# Designing a minibinder against a phage head-tail connector protein

The target is the phage gp6-like head-tail connector protein from Paracoccus.

Target sequence: MIISLGEMRDDLRVTSDAEDAQILSYMQAAQSMIEGWIGRPVYRSIEDLPLVGAPDYDPYQIVADGAIVVALKKLVNSMYDEERGASGSTSEDAVPPASVRALLARYRVFYRLPVVPISGVL

Starting binder sequence: SKKEELEELIRLLKIQLKGLKSNLIDYKEDAIEVSQAVKDAKKDDDEELEKMFEVQLKDTLKQIKDTQKEIKETKKLIKKVKKKL

Predicted starting complex, target first:
Amino acid sequence: MIISLGEMRDDLRVTSDAEDAQILSYMQAAQSMIEGWIGRPVYRSIEDLPLVGAPDYDPYQIVADGAIVVALKKLVNSMYDEERGASGSTSEDAVPPASVRALLARYRVFYRLPVVPISGVL
Amino acid sequence: SKKEELEELIRLLKIQLKGLKSNLIDYKEDAIEVSQAVKDAKKDDDEELEKMFEVQLKDTLKQIKDTQKEIKETKKLIKKVKKKL
């Protein structure tokens, strides 16, 4: 988790643990949406990053910062509030709200560029 | 063979060039969205969010510049390798 469950409860202004399983489910979904949108896996800290050569290593892996944390909180707040009304999901793709997309813009990887071995050719 | 190596390098560079051009289009679209987010944050008097979006916009504009530079460099490199064929 990028942030603790307690931190998420504080942001939601929830004072009991009665909804913890559901809030945790929202946090997991929000992280998946962020990772899918930016095209890269996100970790809490440097210590959590897979080492080079590990089976889950990704050259585009990153550590979450404040903008990613705010994006996660916004997504979880949206999911939490949506439970009181009809869902209006996007048509074919899970697209984050516009404000979340703007927070994530600098992290996006669109096309993963190949490694080109040009040493010694020129 | 040397010719086969150069032809493969040209193929990889052309794939890289296509990816860079696609990335440029996408970064430009993101810059438009972030610029709108700045305007919306100003309208809502949310100074903290406005400043966050301004940082994102600045970084996205830098990505556009860097991508444009890489496109130019990749085109130049393709020409160099083709001359060696």
């Amino acid at each position: 988790m990028i942030i603790s469950l307690g931190e998420m409860r504080d942001d939601l202004r929830v004072t009991s643990d009665a909804e913890d399983a559901q809030i945790l489910s929202y946090m997991q979904a929000a992280q998946s949406m962020i990772e899918g949108w930016i095209g890269r896996p996100v970790y809490r800290s440097i210590e959590d990053l897979p080492l080079v050569g590990a089976p889950d290593y990704d050259p585009y892996q990153i550590v979450a910062d404040g903008a990613i944390v705010v994006a996660l909180k916004k997504l979880v707040n949206s999911m939490y509030d949506e439970e009181r009304g009809a869902s209006g999901s996007t048509s074919e793709d899970a697209v984050p709200p516009a404000s979340v997309r703007a927070l994530l813009a600098r992290y996006r990887v669109f096309y993963r560029l190949p490694v080109v071995p040009i040493s010694g050719v020129l | 063979s040397k010719k086969e190596e150069l032809e493969e390098l040209i193929r990889l560079l052309k794939i890289q060039l296509k990816g860079l051009k696609s990335n440029l289009i996408d970064y430009k679209e993101d810059a438009i969205e972030v610029s709108q987010a700045v305007k919306d944050a100003k309208k809502d008097d949310d100074e903290e969010l406005e400043k966050m979006f301004e940082v994102q916009l600045k970084d996205t504009l830098k990505q556009i510049k860097d991508t444009q530079k890489e496109i130019k460099e990749t085109k130049k490199l393709i020409k160099k390798v083709k001359k060696k064929l």

Every structure described here is a computed model of the binder with its target, and every outcome is a prediction from such models, not a measurement.

## Mutant 1

Changing binder leucine 49 to methionine and threonine 60 to valine gives a mutant that ranks far higher than the starting design. Leu49 only grazes target Lys74, whereas the longer, flexible Met49 lies against both Lys74 and Leu103. Thr60 skims target Ala105 and Arg106, while Val60, with a methyl in place of the hydroxyl, settles onto Ala105.

Better nonpolar packing probably outweighs the loss of two distant contacts, binder Leu77 with target Leu122 and binder Lys84 with the target Val121 backbone. Neither mutation can be credited alone. Both carry forward into the baseline, the best design so far.

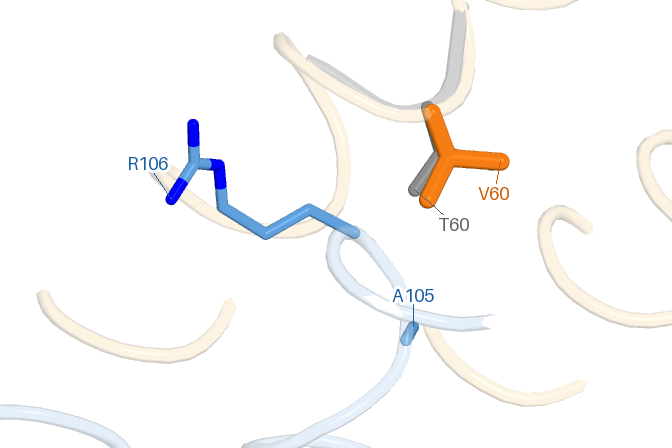
Binder threonine 60 to valine, with the old side chain in gray, the new one in orange, and target Ala105 and Arg106 in blue. These views use one predicted model apiece and draw its polar contacts as dashes; a bond that most other predictions lack is treated as absent in the text.

## Mutant 2

With leucine 20 changed to glutamine and methionine 49 back to leucine, the binder scores below the baseline. Gln20 still meets target Leu113, but it sets a polar amide against a hydrocarbon side chain. Leu49 gives up methionine's contacts with target Lys74 and Leu103. Either mutation could account for the drop, and neither is kept.

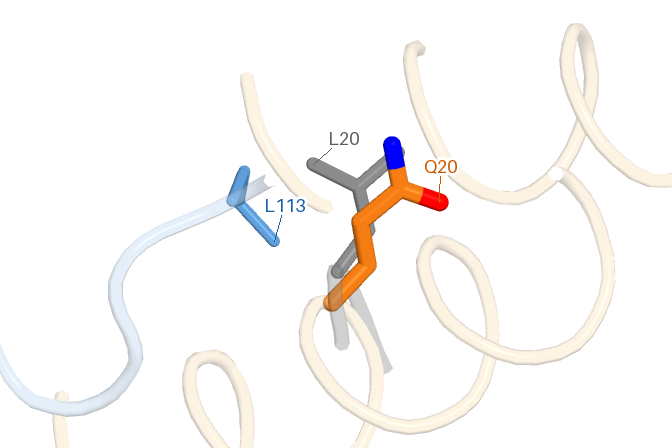
Binder leucine 20 to glutamine, beside target Leu113.

## Mutant 3

Mutating binder asparagine 23 to isoleucine yields a design that ranks lower than the baseline. Asn23 rests on target Tyr111 and hydrogen-bonds to its backbone. Ile23 cannot form that bond and touches target Phe110 and Arg112 instead.

Binder Glu70 gains a salt bridge to target Arg112, but binder Gln16, Leu20 and Met52 part from target Val116, Leu113 and Val70, respectively. These scattered changes suggest that Asn23, which is retained, helps position the binder.

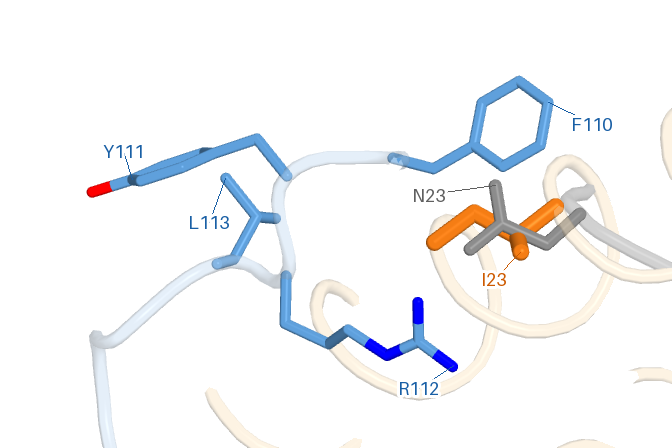
Binder asparagine 23 to isoleucine, with target Phe110, Tyr111, Arg112 and Leu113.

## Mutant 4

The binder mutations aspartate 26 to leucine and alanine 37 to proline together score far below the baseline and are discarded. In the baseline, Asp26 lies against target Phe110 and Ala37 brushes target Ala102. The mutant cannot be placed reliably on the target, so its contacts are unknown. Proline lacks the backbone amide hydrogen that a helix needs and may distort the first helix, although losing Asp26 could also matter.

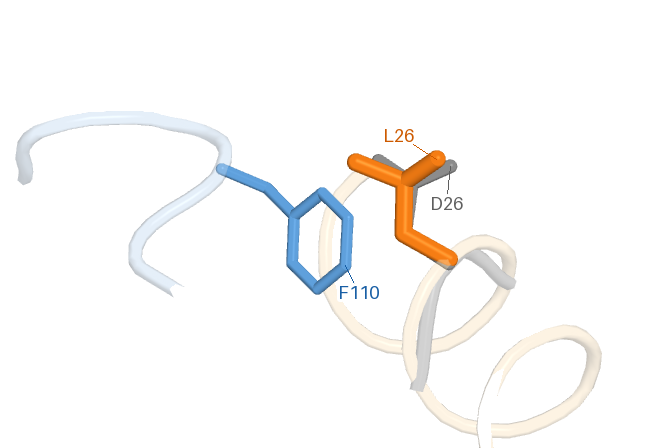
Binder aspartate 26 to leucine near target Phe110, with the mutant overlaid on the baseline pose.

## Mutant 5

Changing binder asparagine 23 to leucine produces a mutant that ranks far lower, and the baseline stands. No dependable model of the complex emerges. Like isoleucine, leucine has no side-chain group that can hydrogen-bond to the target Tyr111 backbone, which plausibly hurts both mutants. The contacts do not explain why leucine fares worse.

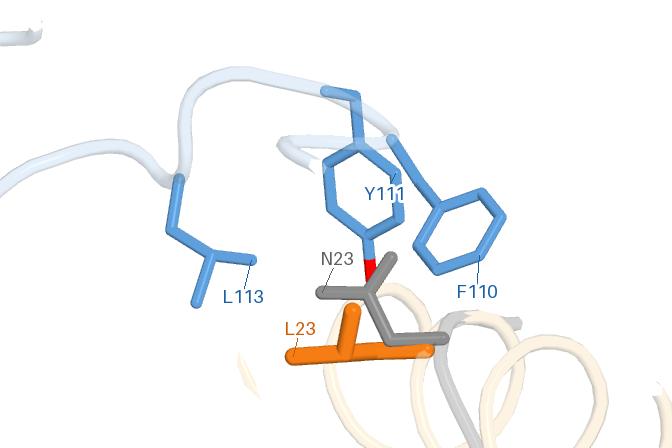
Binder asparagine 23 to leucine, with target Phe110, Tyr111 and Leu113.

## Mutant 6

A single binder mutation, valine 34 to leucine, scores far below the baseline and is dropped. Val34 sits against target Ala102, whereas the mutant's position on the target is uncertain. Alanine's small side chain lets helices approach closely, so there may be no room for leucine's extra carbon and longer reach.

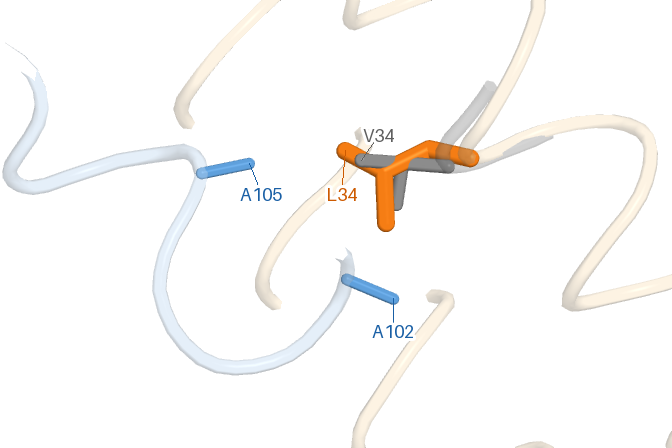
Binder valine 34 to leucine, near target Ala102 and Ala105.

## Mutant 7

When binder glutamine 56 changes to lysine, the design ranks far lower than the baseline. Gln56 contacts target Leu103 and Arg106 and hydrogen-bonds to the backbone of each. The lysine mutant has no trustworthy docked arrangement to inspect, but a long, positively charged side chain probably fits poorly beside the target's arginine. The mutation is not kept.

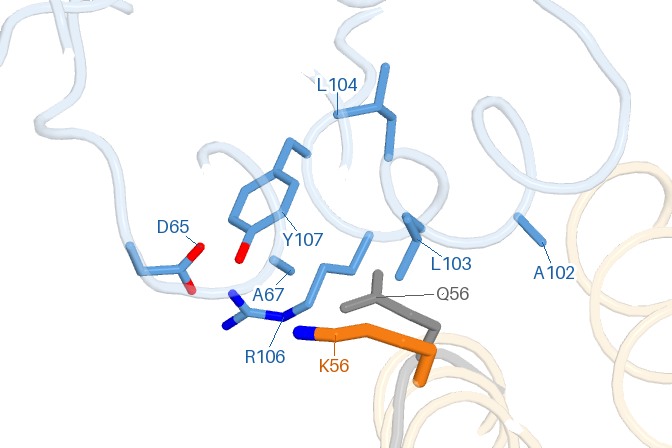
Binder glutamine 56 to lysine, among target residues including Ala102, Leu103 and Arg106.

## Mutant 8

Combining binder asparagine 23 to tryptophan with lysine 80 to methionine gives a mutant that scores below the baseline. Trp23 preserves a hydrogen bond to the target Tyr111 backbone and spreads over Val109, Phe110 and Tyr111. Binder Ile15 and Gln16 also pick up target Pro114, but Met80 loses lysine's contact with target Leu122.

Added contacts evidently do not guarantee a better design. The cost may lie in tryptophan's bulk or in the loss at position 80, and both mutations are set aside.

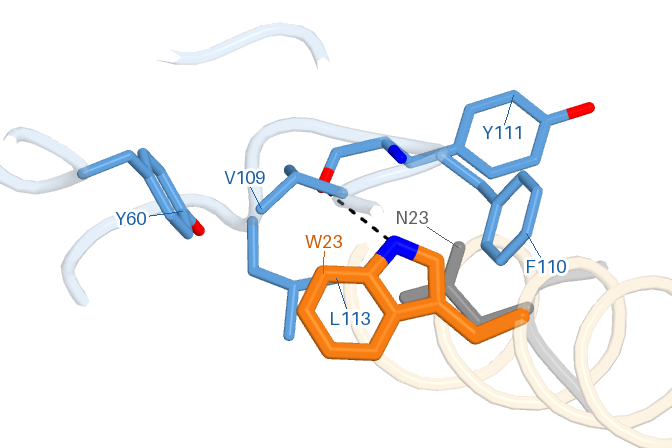
Binder asparagine 23 to tryptophan, with target residues including Val109, Phe110 and Tyr111.

## Mutant 9

The binder mutation leucine 13 to methionine ranks about level with the baseline. Leu13 packs against target Val116, which Met13 only just reaches. Loosening this hydrophobic contact appears to cost little, but with no gain the baseline keeps leucine.

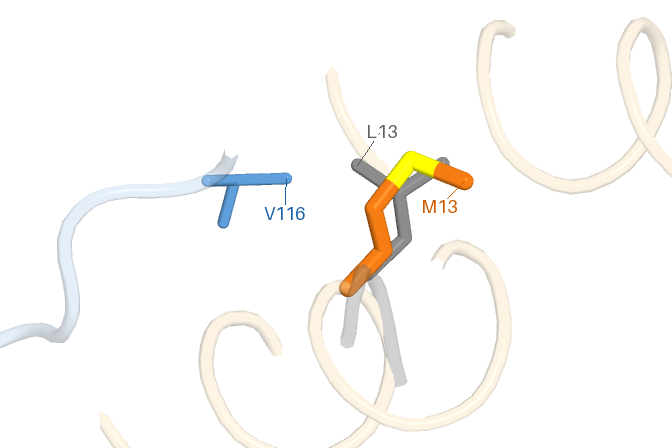
Binder leucine 13 to methionine, beside target Val116.

## Mutant 10

Changing binder leucine 13 to phenylalanine leaves the ranking essentially unchanged. The ring covers target Ile118 as well as Val116. Elsewhere, binder Leu77 regains target Leu122, while binder Gln16 loses target Val116. Position 13 seems to accept several hydrophobic shapes without favoring one, and Leu13 stays.

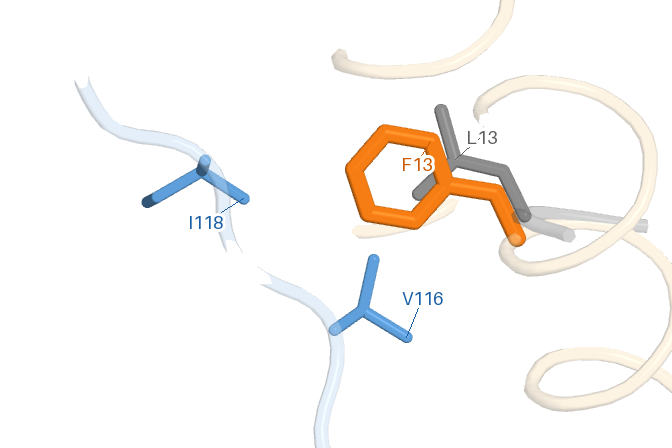
Binder leucine 13 to phenylalanine, with target Val116 and Ile118.

## Mutant 11

A binder carrying aspartate 30 to asparagine and glutamate 33 to leucine ranks lower than the baseline. Asp30 and Glu33 form salt bridges with target Arg108 and Arg101, respectively, and both bridges disappear. Instead, Asn30 touches target Ala105 and hydrogen-bonds to its backbone, while Leu33 lies against target Arg101 and Ala102. Binder Gln56 also loses its bond to the target Arg106 backbone.

The new contacts, including one from binder Gln16 to target Pro114, apparently cannot replace the charge pairing, though the two mutations are not separated. Both acidic residues remain in the baseline.

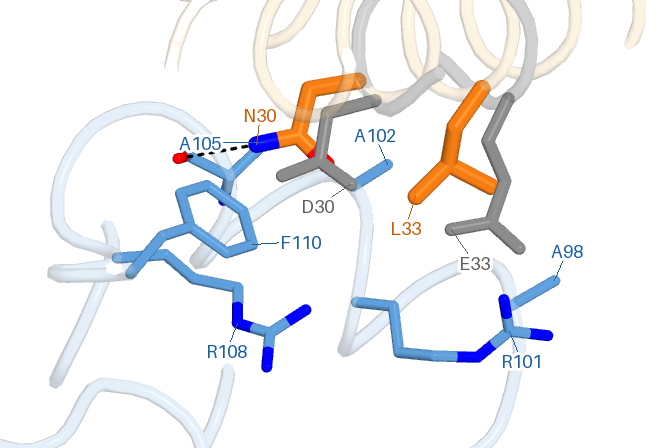
Binder aspartate 30 to asparagine and glutamate 33 to leucine, with target residues including Arg101, Ala102, Ala105 and Arg108.

## Mutant 12

With glutamine 56 changed to serine, the binder scores far above the baseline. Gln56 hydrogen-bonds to the target backbone at Leu103 and Arg106, whereas Ser56 bonds at Ala102 and Arg106. Serine still rests against target Arg106 but no longer against Leu103. Binder Asp30 gains contact with target Ala105, and binder Gln16 loses target Val116.

A likely explanation is that the short hydroxyl side chain satisfies the target backbone with less crowding and fewer rotatable bonds to immobilize. This mutant becomes the baseline.

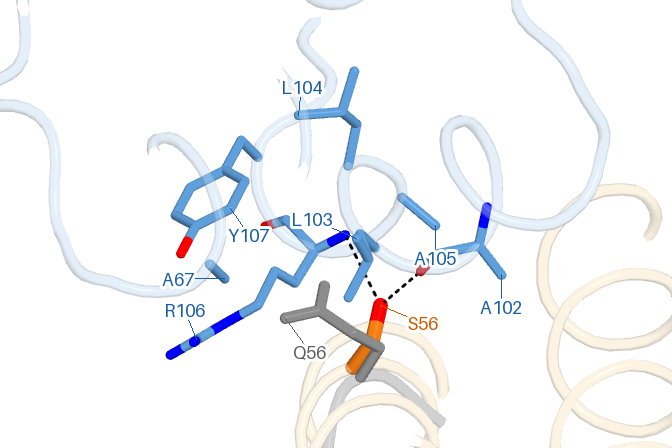
Binder glutamine 56 to serine, among target residues including Ala102, Leu103 and Arg106.

## Mutant 13

Mutating binder isoleucine 15 to methionine gives a design on a par with the new baseline. Ile15 makes only glancing contact with target Tyr111, and Met15 finds no consistent partner. The position is probably too peripheral for this exchange to matter, and isoleucine is retained.

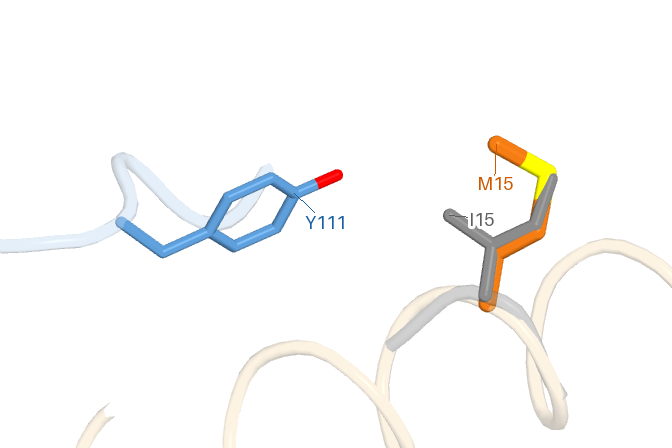
Binder isoleucine 15 to methionine, near target Tyr111.

## Mutant 14

The binder with leucine 77 changed to tyrosine scores about the same as the baseline. Leu77 touches target Ile118 and Leu122, while Tyr77 keeps only Ile118. The Leu122 contact comes and goes in other mutants too, suggesting that it contributes little. Tyrosine is not adopted.

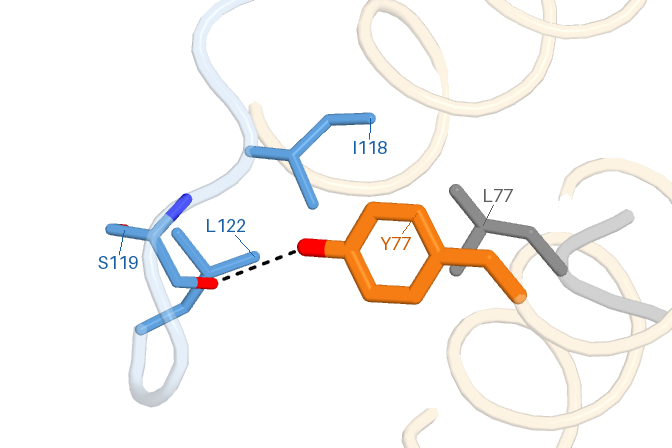
Binder leucine 77 to tyrosine, with target Ile118, Ser119 and Leu122.

## Mutant 15

After a change of binder valine 34 to phenylalanine, the design ranks far lower than the baseline. The modeling finds no convincing placement for it. As with leucine, the simplest inference is that a larger side chain cannot fit where valine meets target Ala102. Val34 stays.

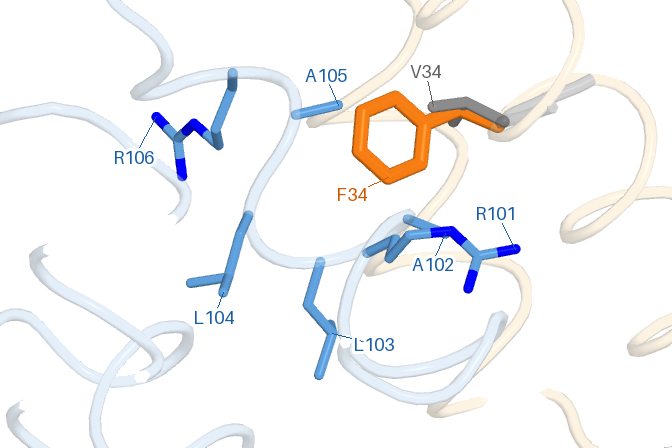
Binder valine 34 to phenylalanine, overlaid on the baseline pose beside target Arg101 through Arg106.

## Mutant 16

Together, binder glutamate 33 to asparagine and aspartate 59 to glutamine score below the baseline. Asn33 loses the salt bridge to target Arg101, and Gln59 still touches target Arg106 but without a charge pair. Binder Ser56 also loses its packing and hydrogen bond with that arginine.

Target Arg106 gains contacts with binder Val55 and the binder Met52 backbone, and binder Tyr27 bonds to the target Arg108 backbone. These seem insufficient to offset the losses. Neither mutation can be blamed alone, and neither is kept.

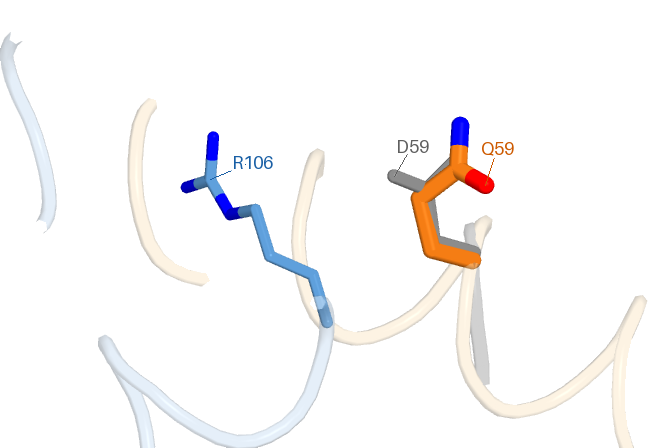
Binder aspartate 59 to glutamine, beside target Arg106.

## The resulting design

The best design is mutant 12, which carries leucine 49 to methionine, glutamine 56 to serine and threonine 60 to valine. It ranks far higher than the start, and its interface is predicted with confidence.

Final binder sequence: SKKEELEELIRLLKIQLKGLKSNLIDYKEDAIEVSQAVKDAKKDDDEEMEKMFEVSLKDVLKQIKDTQKEIKETKKLIKKVKKKL

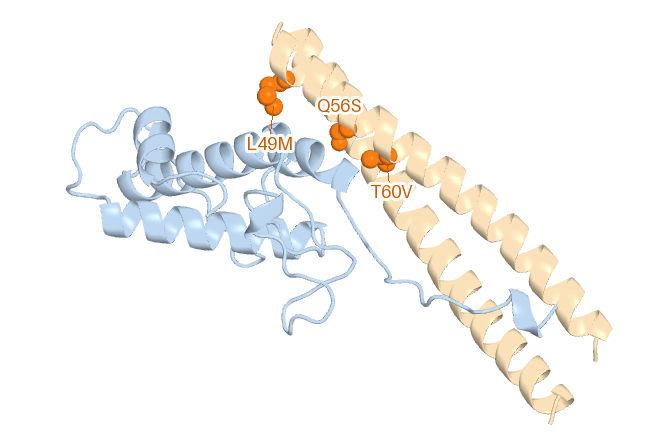
The whole final complex, with the target in pale blue, the binder in pale orange, and side chains that differ from the start as orange spheres.

## What this target wants from a binder

The predictions favor a close fit against the target helix around Ala102 and Ala105, using compact binder side chains: valine at 34 and a backbone-bonding serine at 56. Nonpolar binder Met49, Met52 and Phe53 gather around target Leu103, and binder Val60 covers target Ala105. Met49 and Val60 are supported as a pair, whereas Ser56 improves the design on its own.

The favored polar contacts join binder Asp30, Glu33 and Asp59 to target Arg108, Arg101 and Arg106, respectively, and binder Asn23 to the target Tyr111 backbone. Nearby, binder Asp26 and Tyr27 meet target Phe110, and binder Leu20 meets target Leu113. Binder positions 13, 15 and 77 tolerate the hydrophobic or aromatic replacements tried, without benefit.

The predictions argue against enlarging binder position 34, placing lysine at 56, or putting leucine or isoleucine at 23. On the weaker evidence of double mutants, they also disfavor neutralizing the acidic residues and introducing proline into the first helix.